# Reading a minibinder's interface with a lipocalin-like protein

The target was a lipocalin-like domain-containing protein: MKKTLLLLMVCLGLACKKKTVNAEDDITKYSWPLQSATVSPALLINGQLETDFKTKSASQACLNHNYSIEFFKSGNFAFGSNGPLCDMISYKNATWVKNGSQITLNYGTGSSHTIQISGSVITDKYVFEQNNTTYTVTYIFTAKPK

The starting design was a 68-residue minibinder: QPPERYRFRFRLPNGTIEAEVVKTGDGLYVVRLYRADDPDKVLRKTAVIAKSVDEVFAFVAAVLFRRQ

Co-folded model of the target and the binder:
């Protein structure tokens, strides 16, 4: 019993060899499909309280058709979709800079936005206030090997 | 009758964005997006087919801000 536990612990130690490339280490090696797009608190849409921007209302025309972000070794980034892209012009001049867990997106319009990466997950959050309510929009992108 | 008209104000950390929405027909809206302190510089103008102004608001919040 104790020798079996010791052997398992040794095997676990050997299994700690780091052979895999973490998506966080090189974001250009992955595509980043949109997993979810949500808003909190919920919005009233067509008489129902909804939180899902990916599959609901007019936003699904952009977000529910294999929407993704891709980072290029050139320093550019692009959004992709099989549906209408809601913001085509920014893709020409869009650049990224990664600093640790932060990726700063420069849209080529003088504006920028910082998103977070941890492991295989990119989180893009922004907030807005409307009618004295603060809403948080959260986009989750997950790494997919190319 | 004057056309139905809505104005949404979105306070962001880097300033306020306004969306002026005009209903121009059944299910048809025209949206103009601009910074509140620079309304003559239109950031986005688009037509939106939507069932309600709530859907137009959701579209602006979900999609049109991303490059502001």
């Amino acid at each position: 019993m104790k020798k079996t536990l010791l052997l398992l612990m040794v095997c676990l130690g050997l299994a700690c060899k780091k052979k895999t490339v973490n998506a966080e280490d090189d974001i250009t090696k992955y595509s980043w499909p949109l997993q979810s797009a949500t808003v909190s608190p919920a919005l009233l849409i067509n008489g129902q309280l909804e939180t899902d921007f990916k599959t609901k209302s007019a936003s699904q025309a952009c977000l529910n058709h294999n929407y993704s972000i891709e980072f290029f070794k050139s320093g550019n980034f692009a959004f992709g979709s099989n549906g209408p892209l809601c913001d085509m012009i920014s893709y020409k001049n869009a650049t990224w800079v990664k600093n640790g867990s932060q990726i700063t997106l420069n849209y080529g319009t003088g504006s920028s936005h910082t998103i977070q990466i941890s492991g295989s997950v990119i989180t893009d959050k922004y907030v807005f206030e409307q009618n004295n309510t603060t809403y948080t929009v959260t986009y989750i992108f997950t790494a997919k090997p190319k | 009758q004057p056309p139905e008209r809505y104005r949404f104000r979105f306070r962001l950390p880097n300033g306020t964005i306004e969306a002026e929405v005009v209903k121009t027909g059944d299910g048809l809206y025209v949206v103009r997006l601009y910074r509140a302190d620079d309304p003559d510089k239109v950031l986005r103008k688009t037509a939106v087919i939507a069932k309600s102004v709530d859907e137009v608001f959701a579209f602006v919040a979900a999609v049109l801000f991303r490059r502001q």

The binder's helix lay against a largely hydrophobic target surface that included Ile45, Phe53, Tyr126 and Tyr139, while its first strand paired with the target's backbone at Glu129. All structures and effects came from computational prediction, and none was measured. Each mutant was compared with the parent, the best design up to that point. Residues belong to the binder unless assigned to the target.

## The helix and the first strand

The first mutant was L12E+D54M+R66Q. Leu12 had rested on target Phe128, and Asp54 had grazed target Ile45 and Asn46. Arg66 had lain against target Phe79 and Tyr139 and formed a salt bridge with target Asp124. The mutant was predicted to hold on far more loosely than the parent. It could not be placed reliably, perhaps because it lost both a hydrophobic contact and a charge pair.

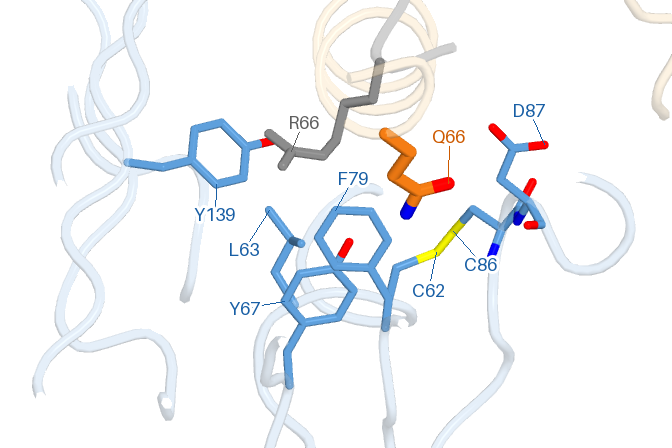
R66Q laid onto the parent's pose, with the old side chain gray, the new one orange, and target residues including Phe79 and Tyr139 blue. Dashes in these pictures mark polar contacts in a single prediction; the text follows the consensus of the predictions, so the two can differ.

F57L+V63S+R66M replaced Arg66 again, along with Phe57, which had touched target Leu43 and Gln130, and Val63, which had met target Ser59, Cys62 and Cys86. Computed binding came out weaker than for the parent. The new contacts were uncertain, but methionine cannot keep a salt bridge, and serine offers little nonpolar surface.

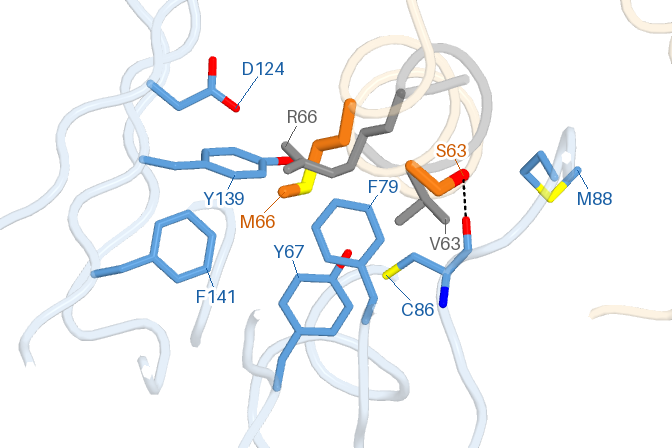
R66M and V63S, with target Phe79, Cys86, Asp124 and Tyr139.

F8L changed a first-strand residue with no consistent target contact. The predicted outcome was a binder on par with the parent. Leu8 made no lasting contact either, which probably explains the tolerance, and the parent was retained.

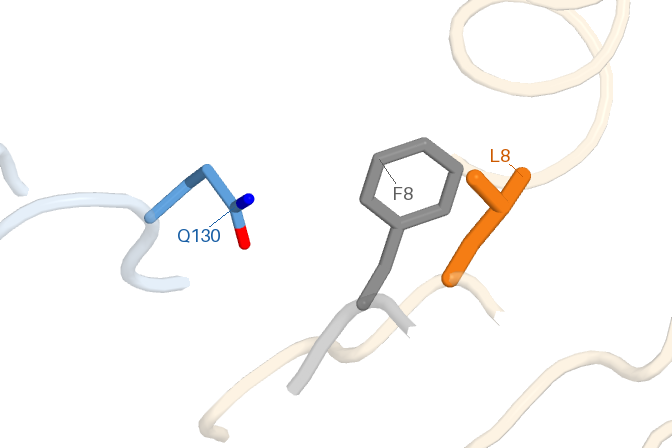
F8L, with target Gln130.

In R11Y+I49M+F59L, Arg11 had held target Glu129 through both backbone and charge, Ile49 had brushed target Ala58, and Phe59 had covered target Ala58, Ser59 and Cys86. Modelled binding strength seemed far lower than the parent's. No dependable pose emerged; losing the salt bridge or the aromatic ring on the helix may have contributed.

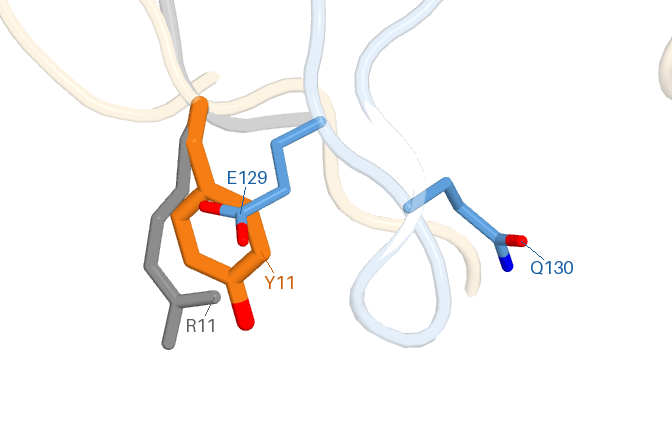
R11Y laid onto the parent's pose, with target Glu129 and Gln130.

F8V+A61I+A62R altered Phe8 and two helix alanines, Ala61 against target Phe128 and Ala62 against target Phe53. Introduced into the parent, it produced a large predicted loss in binding. Its placement was unresolved. Both alanines had been close enough to hydrogen-bond to target tyrosines through their backbones, so larger side chains plausibly lacked room.

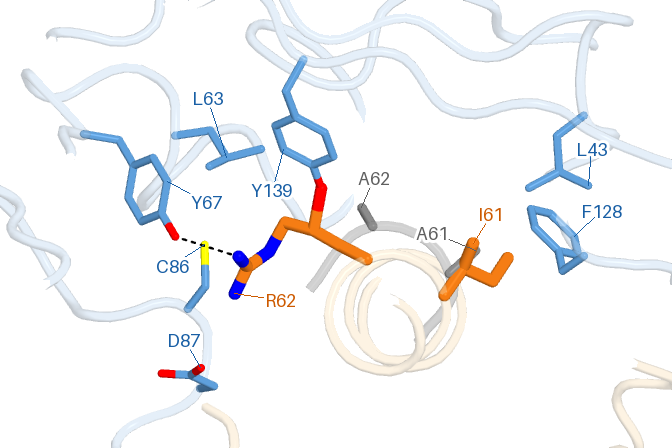
A62R and A61I, with target Leu63, Phe128 and Tyr139.

## The loops and their neighbours

In L33F+S52T+L64A, only Ser52, in the loop before the helix, had engaged the target, through a hydrogen bond to its Asn46. Following these substitutions, predicted binding was enhanced, and the mutant became the parent. Thr52 kept the bond and added packing against the same asparagine. Asp54 settled against target Ile45, while Phe65 left target Phe128. Threonine's extra methyl group may have helped, although indirect effects of the other two substitutions could not be excluded.

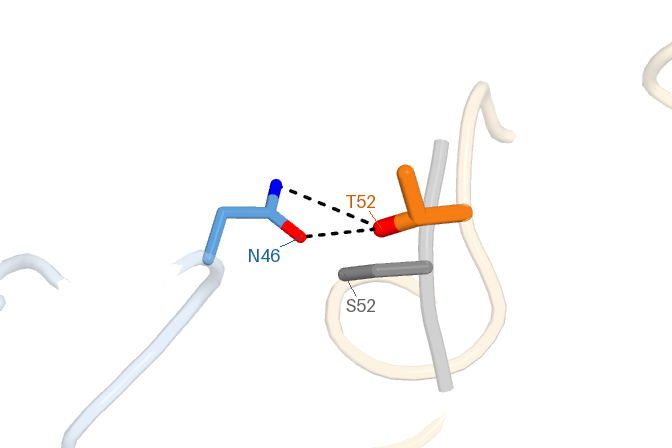
S52T, with target Asn46.

P13D+I17L+K45E changed Pro13, a loop residue resting on target Val127, and two strand residues without stable target contacts. Afterwards, the binder was predicted to hold on more tightly than the parent, and all three were carried forward.

The pose shifted. Asp13 paired its backbone with target Ser112, lay against target His113 and hydrogen-bonded to target Thr114. Arg9 took over from Arg11 in pairing with target Glu129, and Phe8 reached target Phe128 and Gln130. Leu17 only skimmed target Ser111, and Glu45 stayed clear. Aspartate offers a backbone NH and a polar side chain, both absent in proline, which probably suited this polar stretch.

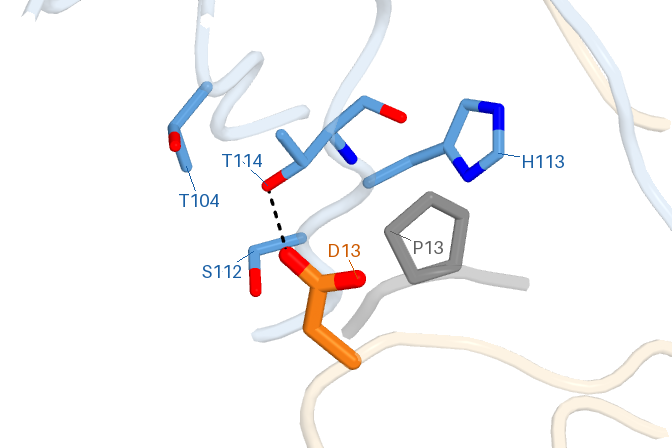
P13D, with the old binder laid onto the new pose beside target Ser112, His113 and Thr114.

F8L then recurred, with Phe8 now lying on target Phe128 and Gln130. Computed binding came out about equal to that of the parent, which was kept. Leu8 preserved both contacts, suggesting that they did not require an aromatic ring.

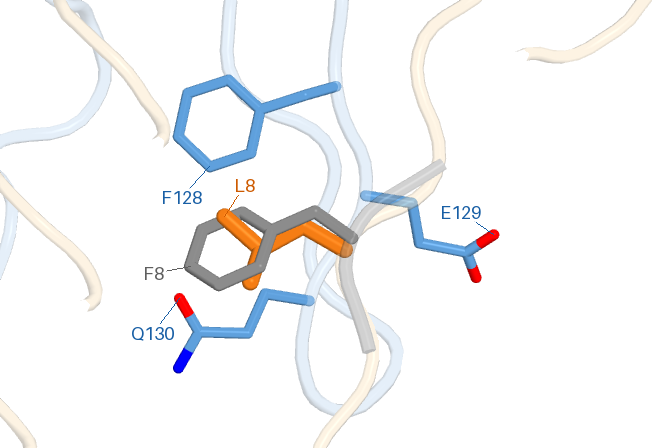
F8L, with target Phe128, Glu129 and Gln130.

N14D replaced a loop asparagine that had touched target Ser111 and hydrogen-bonded to the backbone of target Gly110 and Ser112. The prediction was a much looser binder than the parent, with no trustworthy pose. Asparagine's amide can donate hydrogen bonds to backbone carbonyls, whereas the similarly sized aspartate cannot and would probably repel them.

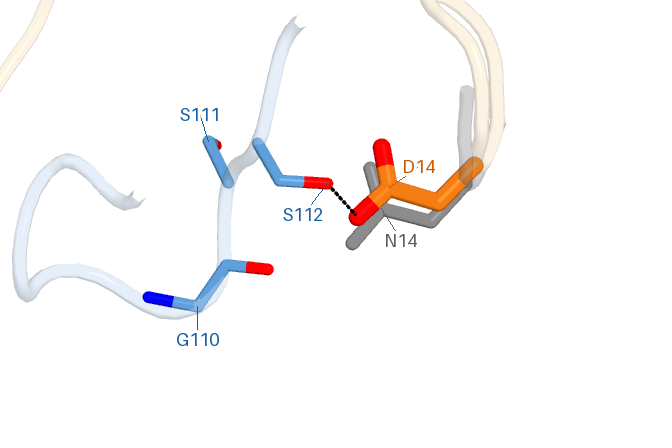
N14D, with target Gly110, Ser111 and Ser112.

N14G removed that same hydrogen-bonding side chain altogether. Modelled binding strength seemed far lower than the parent's. Gly14 hardly reached the three target residues, and Leu12 and Arg35 lost their contacts with target Ser111, although new contacts appeared at the helix's end. Together, the two mutants suggested that the amide itself anchored this loop.

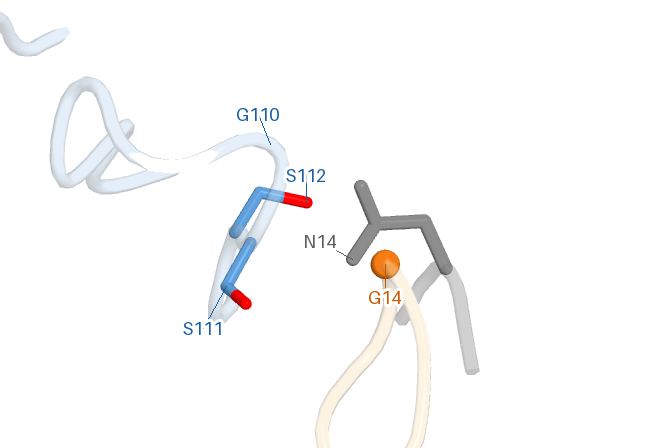
N14G, with target Gly110, Ser111 and Ser112.

## Along the helix face

In F57I+V63L+F65P, Phe57 had by now only grazed target Gln130, Val63 had contacted target Cys62 and Leu63, and Phe65 had leaned on target Tyr126. Introduced into the parent, the set produced no net change in predicted binding and was not retained. The binder's Leu63 and Pro65 kept the same partners, and Ile57 remained peripheral. Preserved hydrophobic character may explain this, and proline may have been tolerable so near the helix's end.

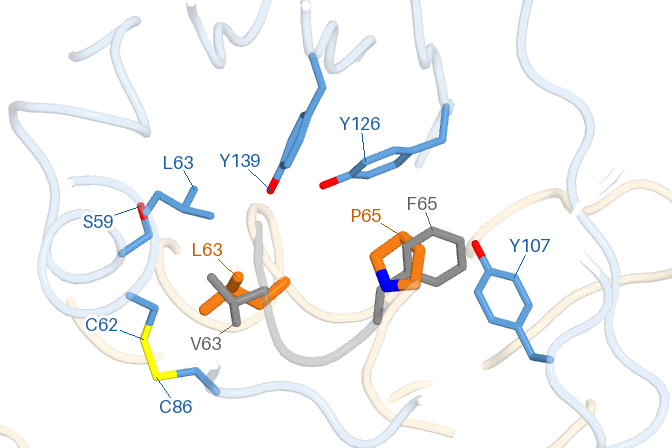
V63L and F65P, with target Cys62, Leu63 and Tyr126.

D13F+F65Y+R67E changed Asp13, which had bonded to target Ser112 and Thr114, Phe65 on target Tyr126, and Arg67, which had lain along target Asp87, Met88 and Ile89. Following these substitutions, predicted binding was greatly reduced. The pose was uncertain, but phenylalanine cannot form aspartate's side-chain hydrogen bonds, and Glu67 might have repelled target Asp87.

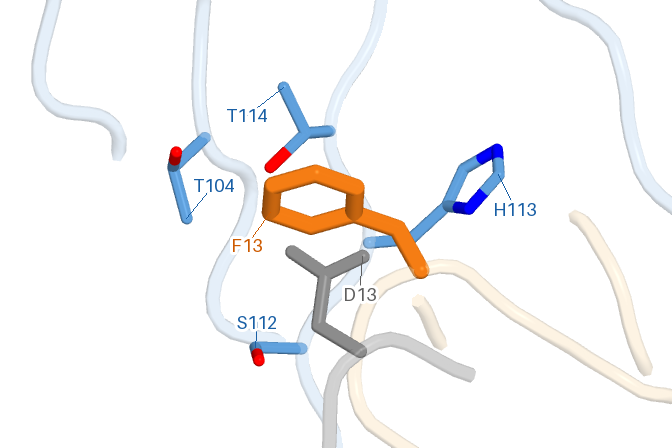
D13F laid onto the parent's pose, with target Ser112, His113 and Thr114.

In F10D+E55K+V63F, Phe10 had nestled against target Tyr126 and Phe128, Glu55 had hydrogen-bonded to target Asn46, and Val63 had met target Cys62 and Leu63. The mutant was predicted to hold on far more loosely than the parent and could not be positioned with confidence. A charge among aromatic rings, the charge reversal or crowding at position 63 could each have been responsible.

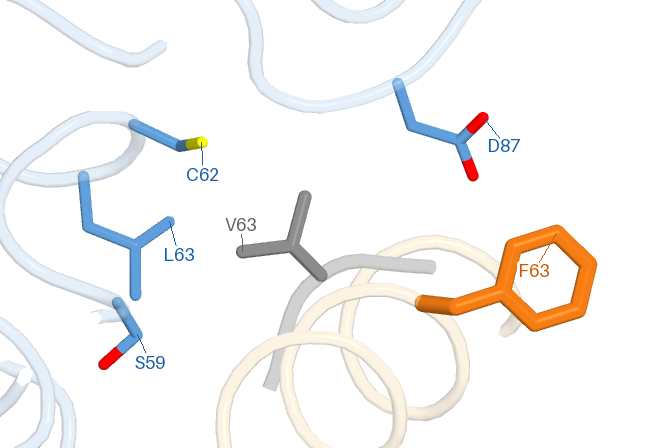
V63F laid onto the parent's pose, with target Ser59, Cys62 and Leu63.

F10W+E55R+A62S changed the same Phe10 and Glu55, plus Ala62, which had sat on target Phe53 with its backbone bonded to target Tyr126 and Tyr139. Computed binding came out much weaker than for the parent. No reliable contacts could be read. Tryptophan may have been too large or serine too polar, and this mutant shared a positive charge at position 55 with the previous one.

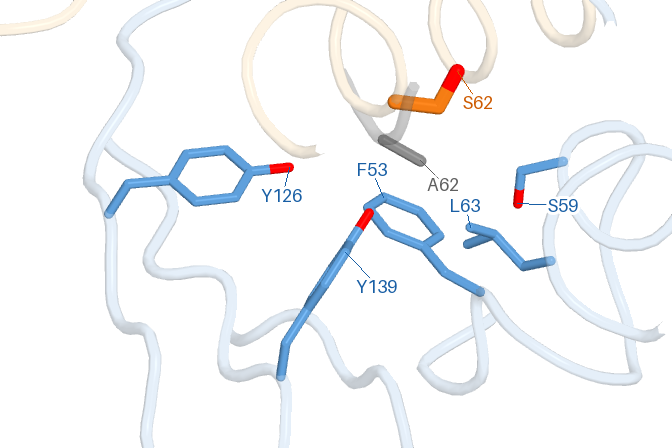
A62S laid onto the parent's pose, with target Phe53, Tyr126 and Tyr139.

## The fourth strand and the loop after the first

T46I changed a fourth-strand threonine that had no persistent target contact. The predicted outcome was a tighter binder, which became the parent. Ile46 made no lasting contact either, though Arg66 gained packing against target Tyr67. The contacts at position 46 did not explain the gain.

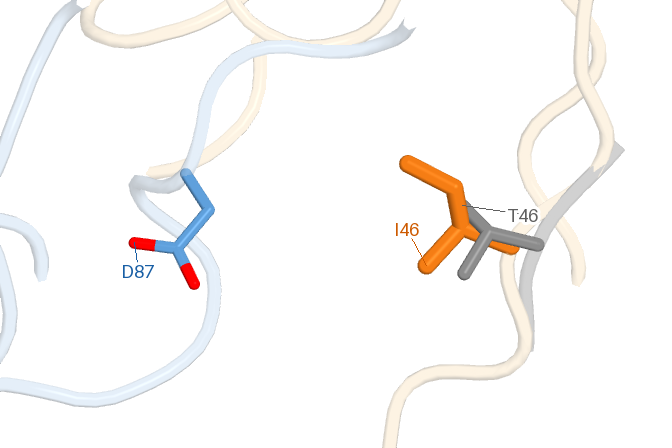
T46I, with target Asp87.

D13P restored the original proline where Asp13 had engaged target Ser112, His113 and Thr114. Modelled binding strength seemed far lower than the parent's. The pose shifted: Pro13 returned to target Val127, Arg11 paired again with target Glu129, and Phe8 lost its packing. This single reversal implicated Asp13 as the main cause of the earlier rearrangement and gain.

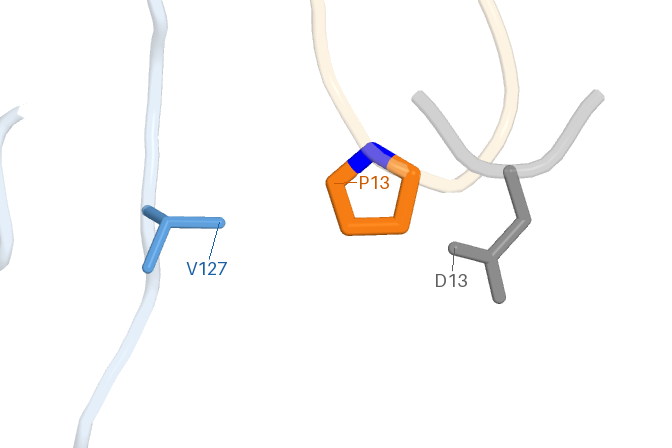
D13P, with the old binder laid onto the new pose beside target Val127.

## The assembled interface

The best design carried P13D+I17L+L33F+K45E+T46I+S52T+L64A and was predicted to bind far better than the starting design: QPPERYRFRFRLDNGTLEAEVVKTGDGLYVVRFYRADDPDKVLREIAVIAKTVDEVFAFVAAVAFRRQ

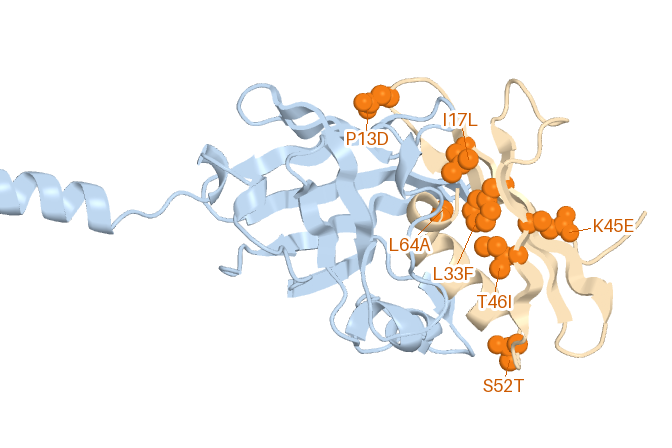
The whole final complex, with the target pale blue, the binder pale orange, and side chains that differ from the start as orange spheres.

The predictions most clearly favored a polar binder loop against the target's Gly110 to Thr114, with aspartate at position 13 and asparagine at 14. Single substitutions argued against proline at 13 and against aspartate or glycine at 14. Next to this loop, the backbones of Arg9 and Arg11 paired with target Glu129 and Val127, and either phenylalanine or leucine served at position 8. Isoleucine was favored over threonine at 46, apparently indirectly.

The remaining preferences came from combined substitutions and were less certain. They pointed to phenylalanine at 10 against the target's aromatic rings, threonine at 52 and glutamate at 55 beside target Asn46, small alanines at 61 and 62, a medium aliphatic side chain at 63, and arginine at 66 to reach target Asp124. On that evidence, a design should avoid charge at 10, positive charge at 55, bulk at 61 and 62, and the loss of the positive charge at 66.